Antibody Fv variants against a tail protein

The target was a tail protein, with the sequence: MKKTNTNTNSLINALLSRNKPTKVEIDGIDQPIYLRKITIGEQSALYKKVQTEEDTILNNSAYSILYSVCDENGEPMFTEADLPQIAQIDAGTVGELMDAIKKVNRFDEDEAELEKNS

The starting Fv, numbered sequentially along each chain, was: VH: QITLKESGPTLVKPTQTLTLTCSFSGFSLSTEDIAVGWIRQPPGKALEWLALINWDDKTSHTTSLKTRLTISKDTSKNQVVLTMTNMDPVDTATYYCARILLNYLFIIIEDMIWGQGTTVTVSS VL: ELVLTQPPSVSAAPGQKVTISCSGSSSIVGIFSFSWYQQLPGTAPKLLIYDNSRRRSGIPDRFSGSKSGTSATLGITGLQTGDEADYYCGTVGGNRNILVFGGGTELTVL

All structures and effects on binding described here came from computation rather than measurement.

In round 1, light-chain Asp51→Trp + Asn95→Tyr was predicted to weaken binding greatly relative to the start. Asp51 had formed salt bridges with target Lys102 and Arg106, while Asn95 had only grazed target Thr56 and Ile57. The variant could not be placed reliably on the target. Added aromatic bulk may have been hard to accommodate, but neither edit could be singled out.

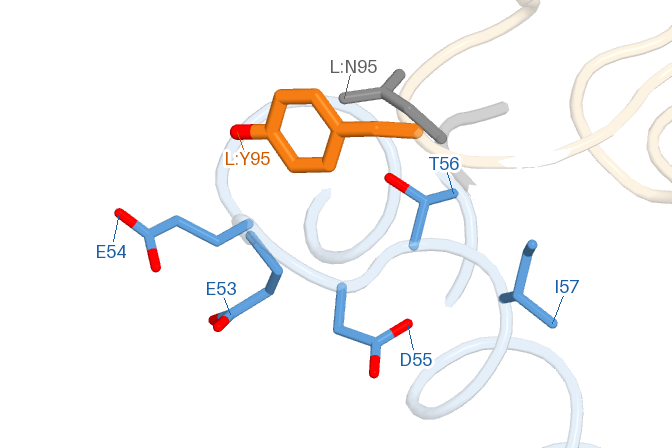
Light-chain Asn95→Tyr near target Glu53 to Ile57, with the old side chain gray, the new one orange and target residues blue. Here and below, any dashes link polar atoms that lie close in one sampled model; some don't hold up in repeat predictions, and the text doesn't count them.

Round 2, heavy-chain Lys58→Tyr + light-chain Asn95→Val, left predicted binding about the same. Tyr58 did not keep the lysine's contact with target Gln51, whereas Val95 settled against target Thr56. Elsewhere, heavy-chain Phe106 reached target Ile38, and light-chain Asp51 lay against target Lys102 but near the similarly charged target Asp99. Gains and losses may have cancelled, and the start remained the running best.

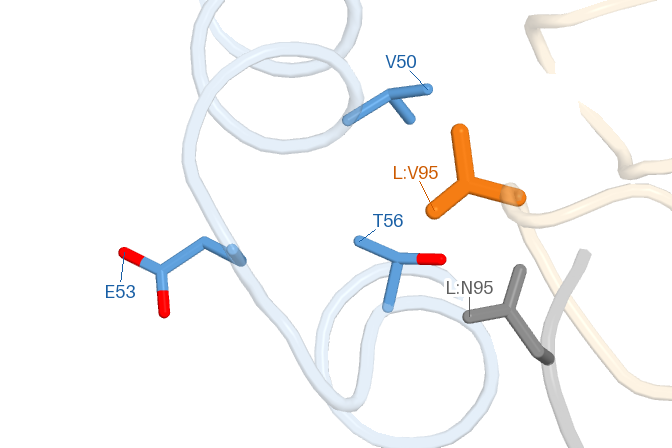
Light-chain Asn95→Val near target Val50, Glu53 and Thr56, with the old binder superimposed on the new pose.

Heavy-chain Lys58→Glu + light-chain Ser27→Lys, in round 3, was expected to bind much like the start. Glu58 rested against target Gln51 as the lysine had, and light-chain position 27 still only brushed target Ala91. Both neighbours are uncharged, which may explain why the changes in charge mattered little.

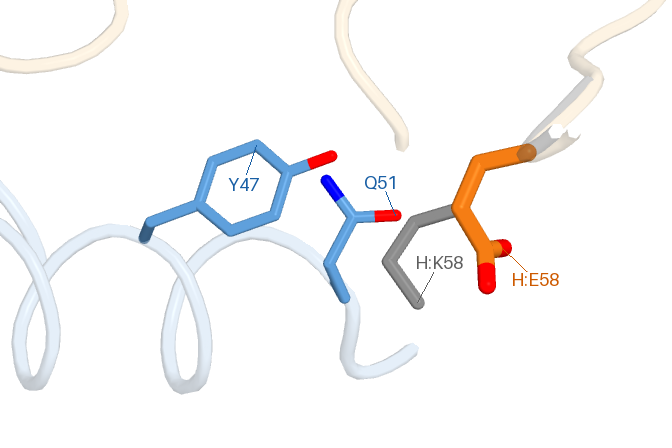
Heavy-chain Lys58→Glu near target Tyr47 and Gln51, with the old binder superimposed on the new pose.

Round 4 introduced light-chain Ile28→Trp + Ile31→Trp, which was predicted to destabilize the complex severely. Ile31 had sat against Ala91 and Val94 on a target helix, with Ile28 at the fringe of the same alanine. No dependable bound structure emerged. A surface of such small side chains plausibly suited compact aliphatic residues better than indole rings, although the two edits were not tested apart.

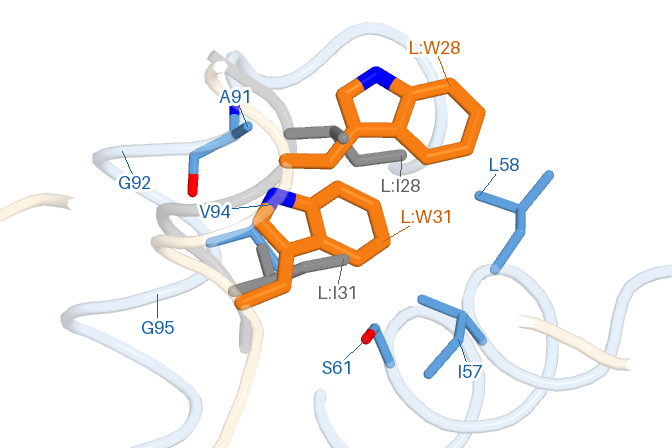
Light-chain Ile28→Trp + Ile31→Trp with target residues including Ile57, Ala91 and Val94.

For round 5, heavy-chain Lys58→Thr + light-chain Asn95→Trp made no appreciable difference to predicted binding. The short threonine scarcely reached target Gln51. Trp95 spread across target Tyr47, Val50 and Asp55 and made a backbone hydrogen bond to that aspartate. This site therefore had room for a large ring, but the pair brought no net benefit and was not kept.

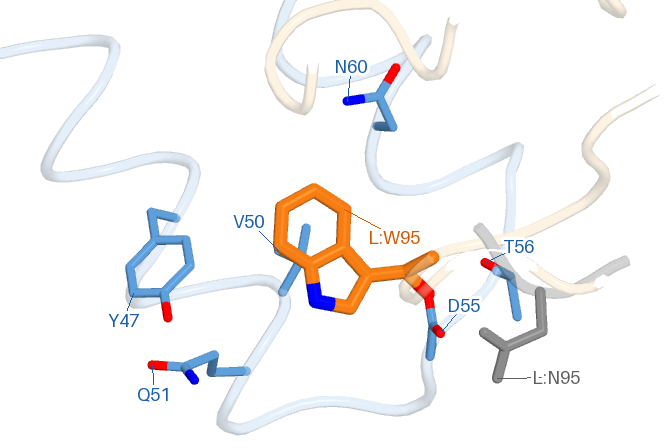
Light-chain Asn95→Trp near target Tyr47, Val50 and Asp55, with the old binder superimposed on the new pose.

In round 6, heavy-chain Lys58→Tyr + Ile107→Leu was predicted to strengthen binding and became the running best. Tyr58 preserved the contact with target Gln51. Ile107 had packed only against target Asn60, whereas Leu107 also reached target Thr56 and Ile57, and heavy-chain Tyr104 gained a backbone hydrogen bond to target Asn60. Leucine branches farther from the backbone than isoleucine, which may have improved the fit. Since Tyr58 had also appeared in the neutral round 2, Leu107 was the likelier contributor, though it was not isolated.

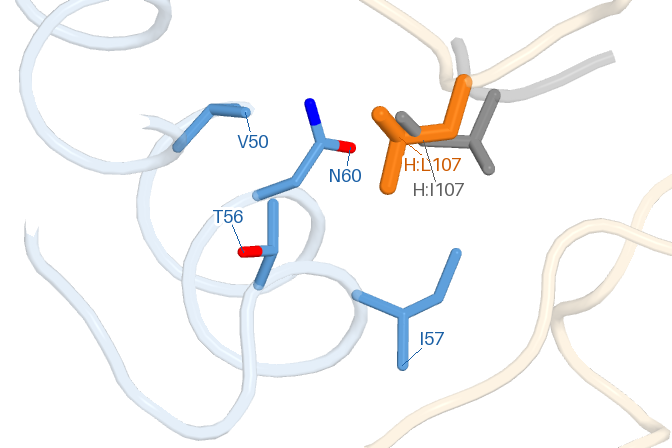
Heavy-chain Ile107→Leu with target Val50, Thr56, Ile57 and Asn60.

The round 7 variant, heavy-chain Trp55→Met + light-chain Ile31→Leu, was predicted to bind about as well as the running best and was set aside. Met55 lost the tryptophan's packing against target Tyr47, and Leu31 kept target Ala91 and Val94 but no longer met target Ile57. Heavy-chain Tyr104 also left target Val50. New contacts may have compensated, as heavy-chain Glu32 met target Tyr47 and light-chain Asn95 hydrogen-bonded to the backbone of target Thr56.

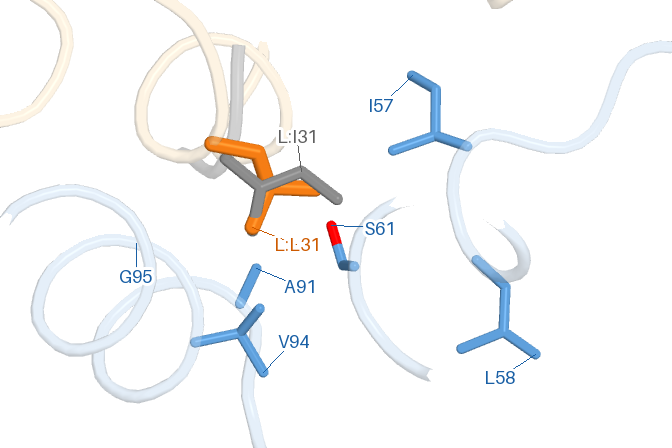
Light-chain Ile31→Leu with target residues including Ile57, Ala91, Val94 and Gly95.

With light-chain Gly30→Ser + Asn97→Val, the round 8 design was expected to be a stronger binder, and both edits were carried forward. Ser30 added target Gly92 to the glycine's glancing contacts with target Ala91 and Gly95, and Val97 brushed target Val50 where the asparagine had had no lasting partner. Farther away, heavy-chain Leu105 packed against target Leu46, light-chain Ser33 hydrogen-bonded to target Lys102, and light-chain Arg54 met target Asp108. The faint direct contacts hardly explained the result, suggesting an indirect effect on how the loops were seated.

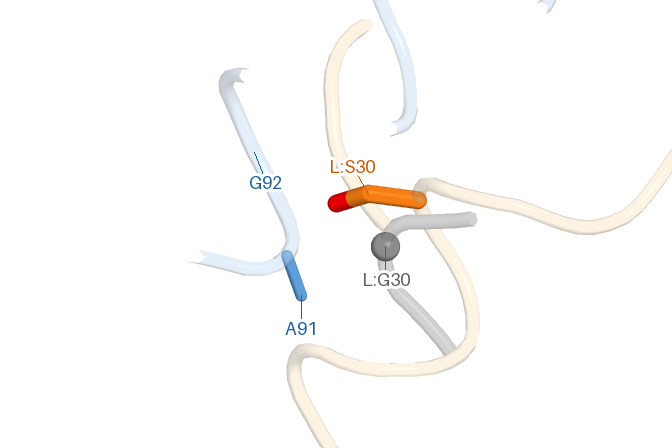
Light-chain Gly30→Ser beside target Ala91 and Gly92.

Round 9, light-chain Ser30→Glu + Asn95→Thr, was predicted neither to strengthen nor to weaken binding appreciably. Glu30 made firmer contact with target Gly92, and Thr95 replaced the asparagine's loose approach to target Asp55 and Thr56 with backbone hydrogen bonding to Thr56. These closer contacts brought no evident advantage, and the running best stood.

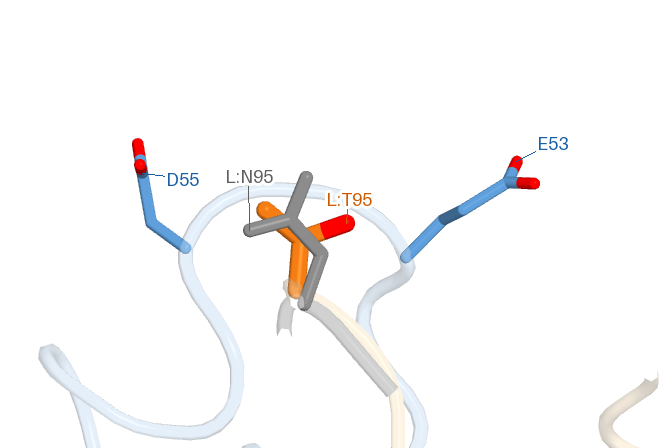
Light-chain Asn95→Thr beside target Glu53 and Asp55.

Heavy-chain Phe106→Asn + light-chain Gly94→Ser, in round 10, was predicted to bind far worse. Phe106 had lain against Met98, Ile101, Lys102 and Asn105 along one face of a target helix, while Gly94 had only skimmed target Ile57. The variant had no trustworthy binding geometry. A small polar amide would probably cover that largely nonpolar patch poorly, although replacing the flexible glycine could also have disturbed its loop.

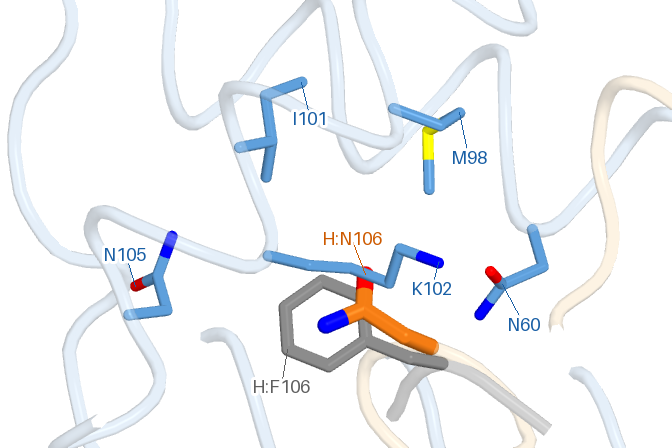
Heavy-chain Phe106→Asn with target Asn60, Met98, Ile101, Lys102 and Asn105.

In round 11, heavy-chain Phe106→Arg + light-chain Ile31→Tyr was expected to give a much weaker binder. Again the complex could not be modelled with confidence. Arginine would bring a positive charge to the phenyl ring's site beside target Met98, Ile101 and Lys102, and tyrosine might crowd target Ala91 and Val94, where the isoleucine had fitted. Either edit, or both, could have been responsible.

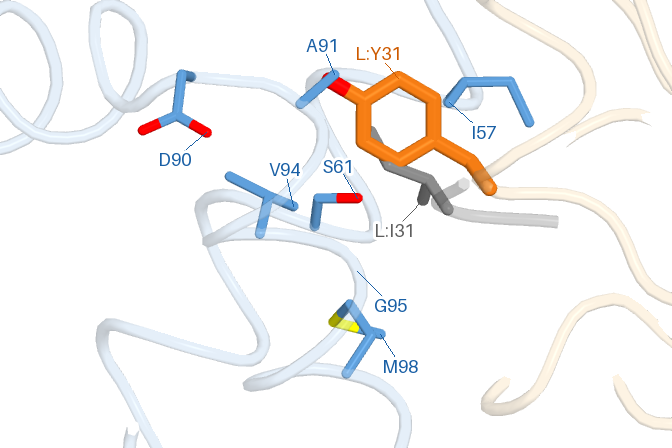
Light-chain Ile31→Tyr with target residues including Ile57, Ala91, Val94 and Met98.

Round 12 introduced light-chain Asp51→Pro + Asn95→Gly, which was predicted to destabilize the complex and was not kept. Pro51 exchanged the salt bridge to target Lys102 for packing against target Phe107, and Gly95 formed backbone hydrogen bonds with target Thr56, which the asparagine had merely grazed. Heavy-chain Asn103, Phe106 and Ile108 gained contacts with target Phe107, Ile38 and Lys102, respectively. Contacts alone did not clearly account for the decline; proline's rigidity or glycine's flexibility may have carried a cost.

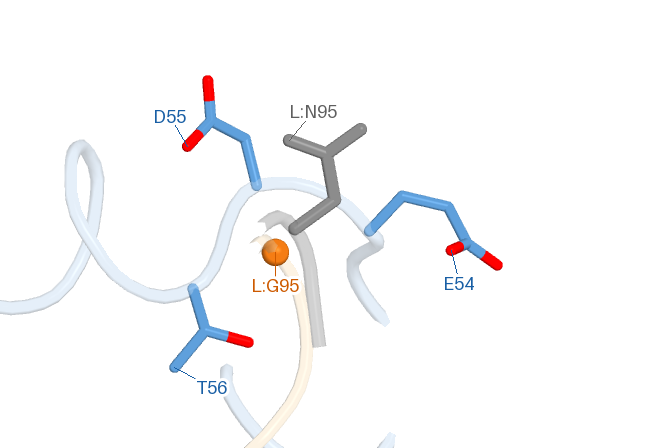
Light-chain Asn95→Gly beside target Glu54, Asp55 and Thr56.

Light-chain Asp51→Ile + Arg96→Lys, in round 13, left predicted binding essentially unchanged, so the running best stayed in place. Ile51 gave up the salt bridge to target Lys102 and leaned on target Phe107, while Lys96 lost the arginine's bridge to target Glu54. Among other shifts, heavy-chain Ile108 met target Lys102, and light-chain Ile28 replaced heavy-chain Leu107 against target Ile57. Nonpolar packing apparently could stand in for these charge pairs, so loss of the Lys102 bridge alone was unlikely to explain rounds 1 and 12.

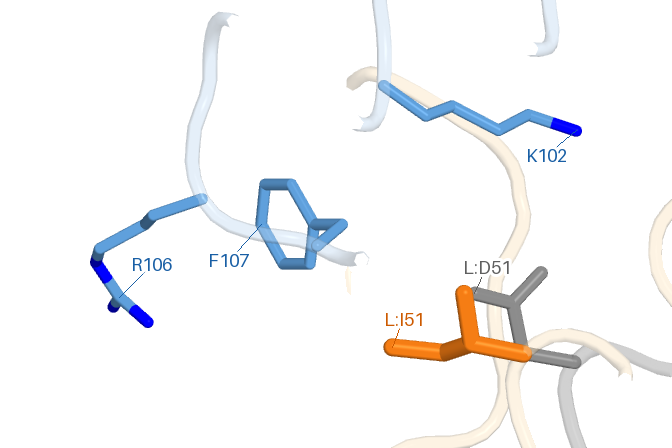
Light-chain Asp51→Ile with target Lys102, Arg106 and Phe107.

In round 14, heavy-chain Tyr58→Phe + light-chain Phe32→Leu was predicted to stabilize the complex and became the running best. Both positions kept their partners, target Gln51 and Ile57, respectively. Around them, light-chain Ile31 gained target Ile57, light-chain Arg54 traded contact with target Asp108 for a salt bridge to target Asp110, and light-chain Asn95 hydrogen-bonded to the backbone of target Glu54. The bond from light-chain Ser33 to target Lys102 was lost. Slightly smaller side chains may have let neighbouring loops settle more closely, but neither edit could be credited alone.

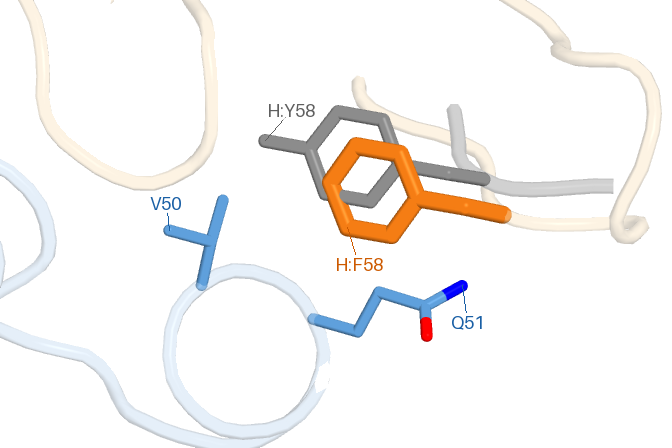
Heavy-chain Tyr58→Phe beside target Val50 and Gln51.

The round 14 design was the best overall and was predicted to bind far better than the start. It carried heavy-chain Lys58→Phe + Ile107→Leu and light-chain Gly30→Ser + Phe32→Leu + Asn97→Val, giving the sequence: VH: QITLKESGPTLVKPTQTLTLTCSFSGFSLSTEDIAVGWIRQPPGKALEWLALINWDDFTSHTTSLKTRLTISKDTSKNQVVLTMTNMDPVDTATYYCARILLNYLFLIIEDMIWGQGTTVTVSS VL: ELVLTQPPSVSAAPGQKVTISCSGSSSIVSILSFSWYQQLPGTAPKLLIYDNSRRRSGIPDRFSGSKSGTSATLGITGLQTGDEADYYCGTVGGNRVILVFGGGTELTVL

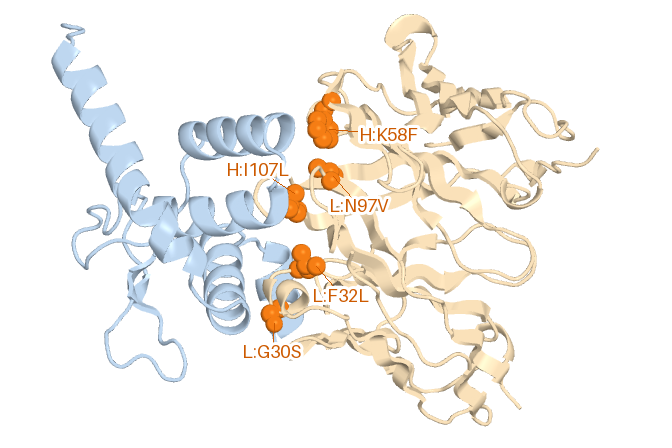
The final complex, with the target pale blue, the binder pale orange and side chains that differ from the start as orange spheres.

Overall, the predictions favored a hydrophobic third heavy-chain loop at the heart of the interface. There, aromatic Tyr104 covered target Tyr47 and Val50, Leu105 met target Ile38, Gln43 and Leu46, Phe106 lay along the target helix from Met98 to Asn105, and Leu107 reached target Thr56, Ile57 and Asn60. Backbone hydrogen bonds tied this loop to target Asn60. Heavy-chain Asn54, Trp55 and Asp56 surrounded target Tyr47, while heavy-chain position 58 accepted varied side chains. In the light chain, the predictions favored medium-sized aliphatic residues at positions 31 and 32, around target Ile57 and Val94. Light-chain Asn95 hydrogen-bonded to the target backbone but tolerated several replacements, and light-chain position 51 accepted either aspartate or isoleucine.

The changes to avoid, each seen only alongside another edit, were polar or charged replacements of heavy-chain Phe106, large aromatics at light-chain position 31, and tryptophan or proline at light-chain position 51. Their companion edits, which gave light-chain Trp28, Ser94, Tyr95 and Gly95, also remained suspect.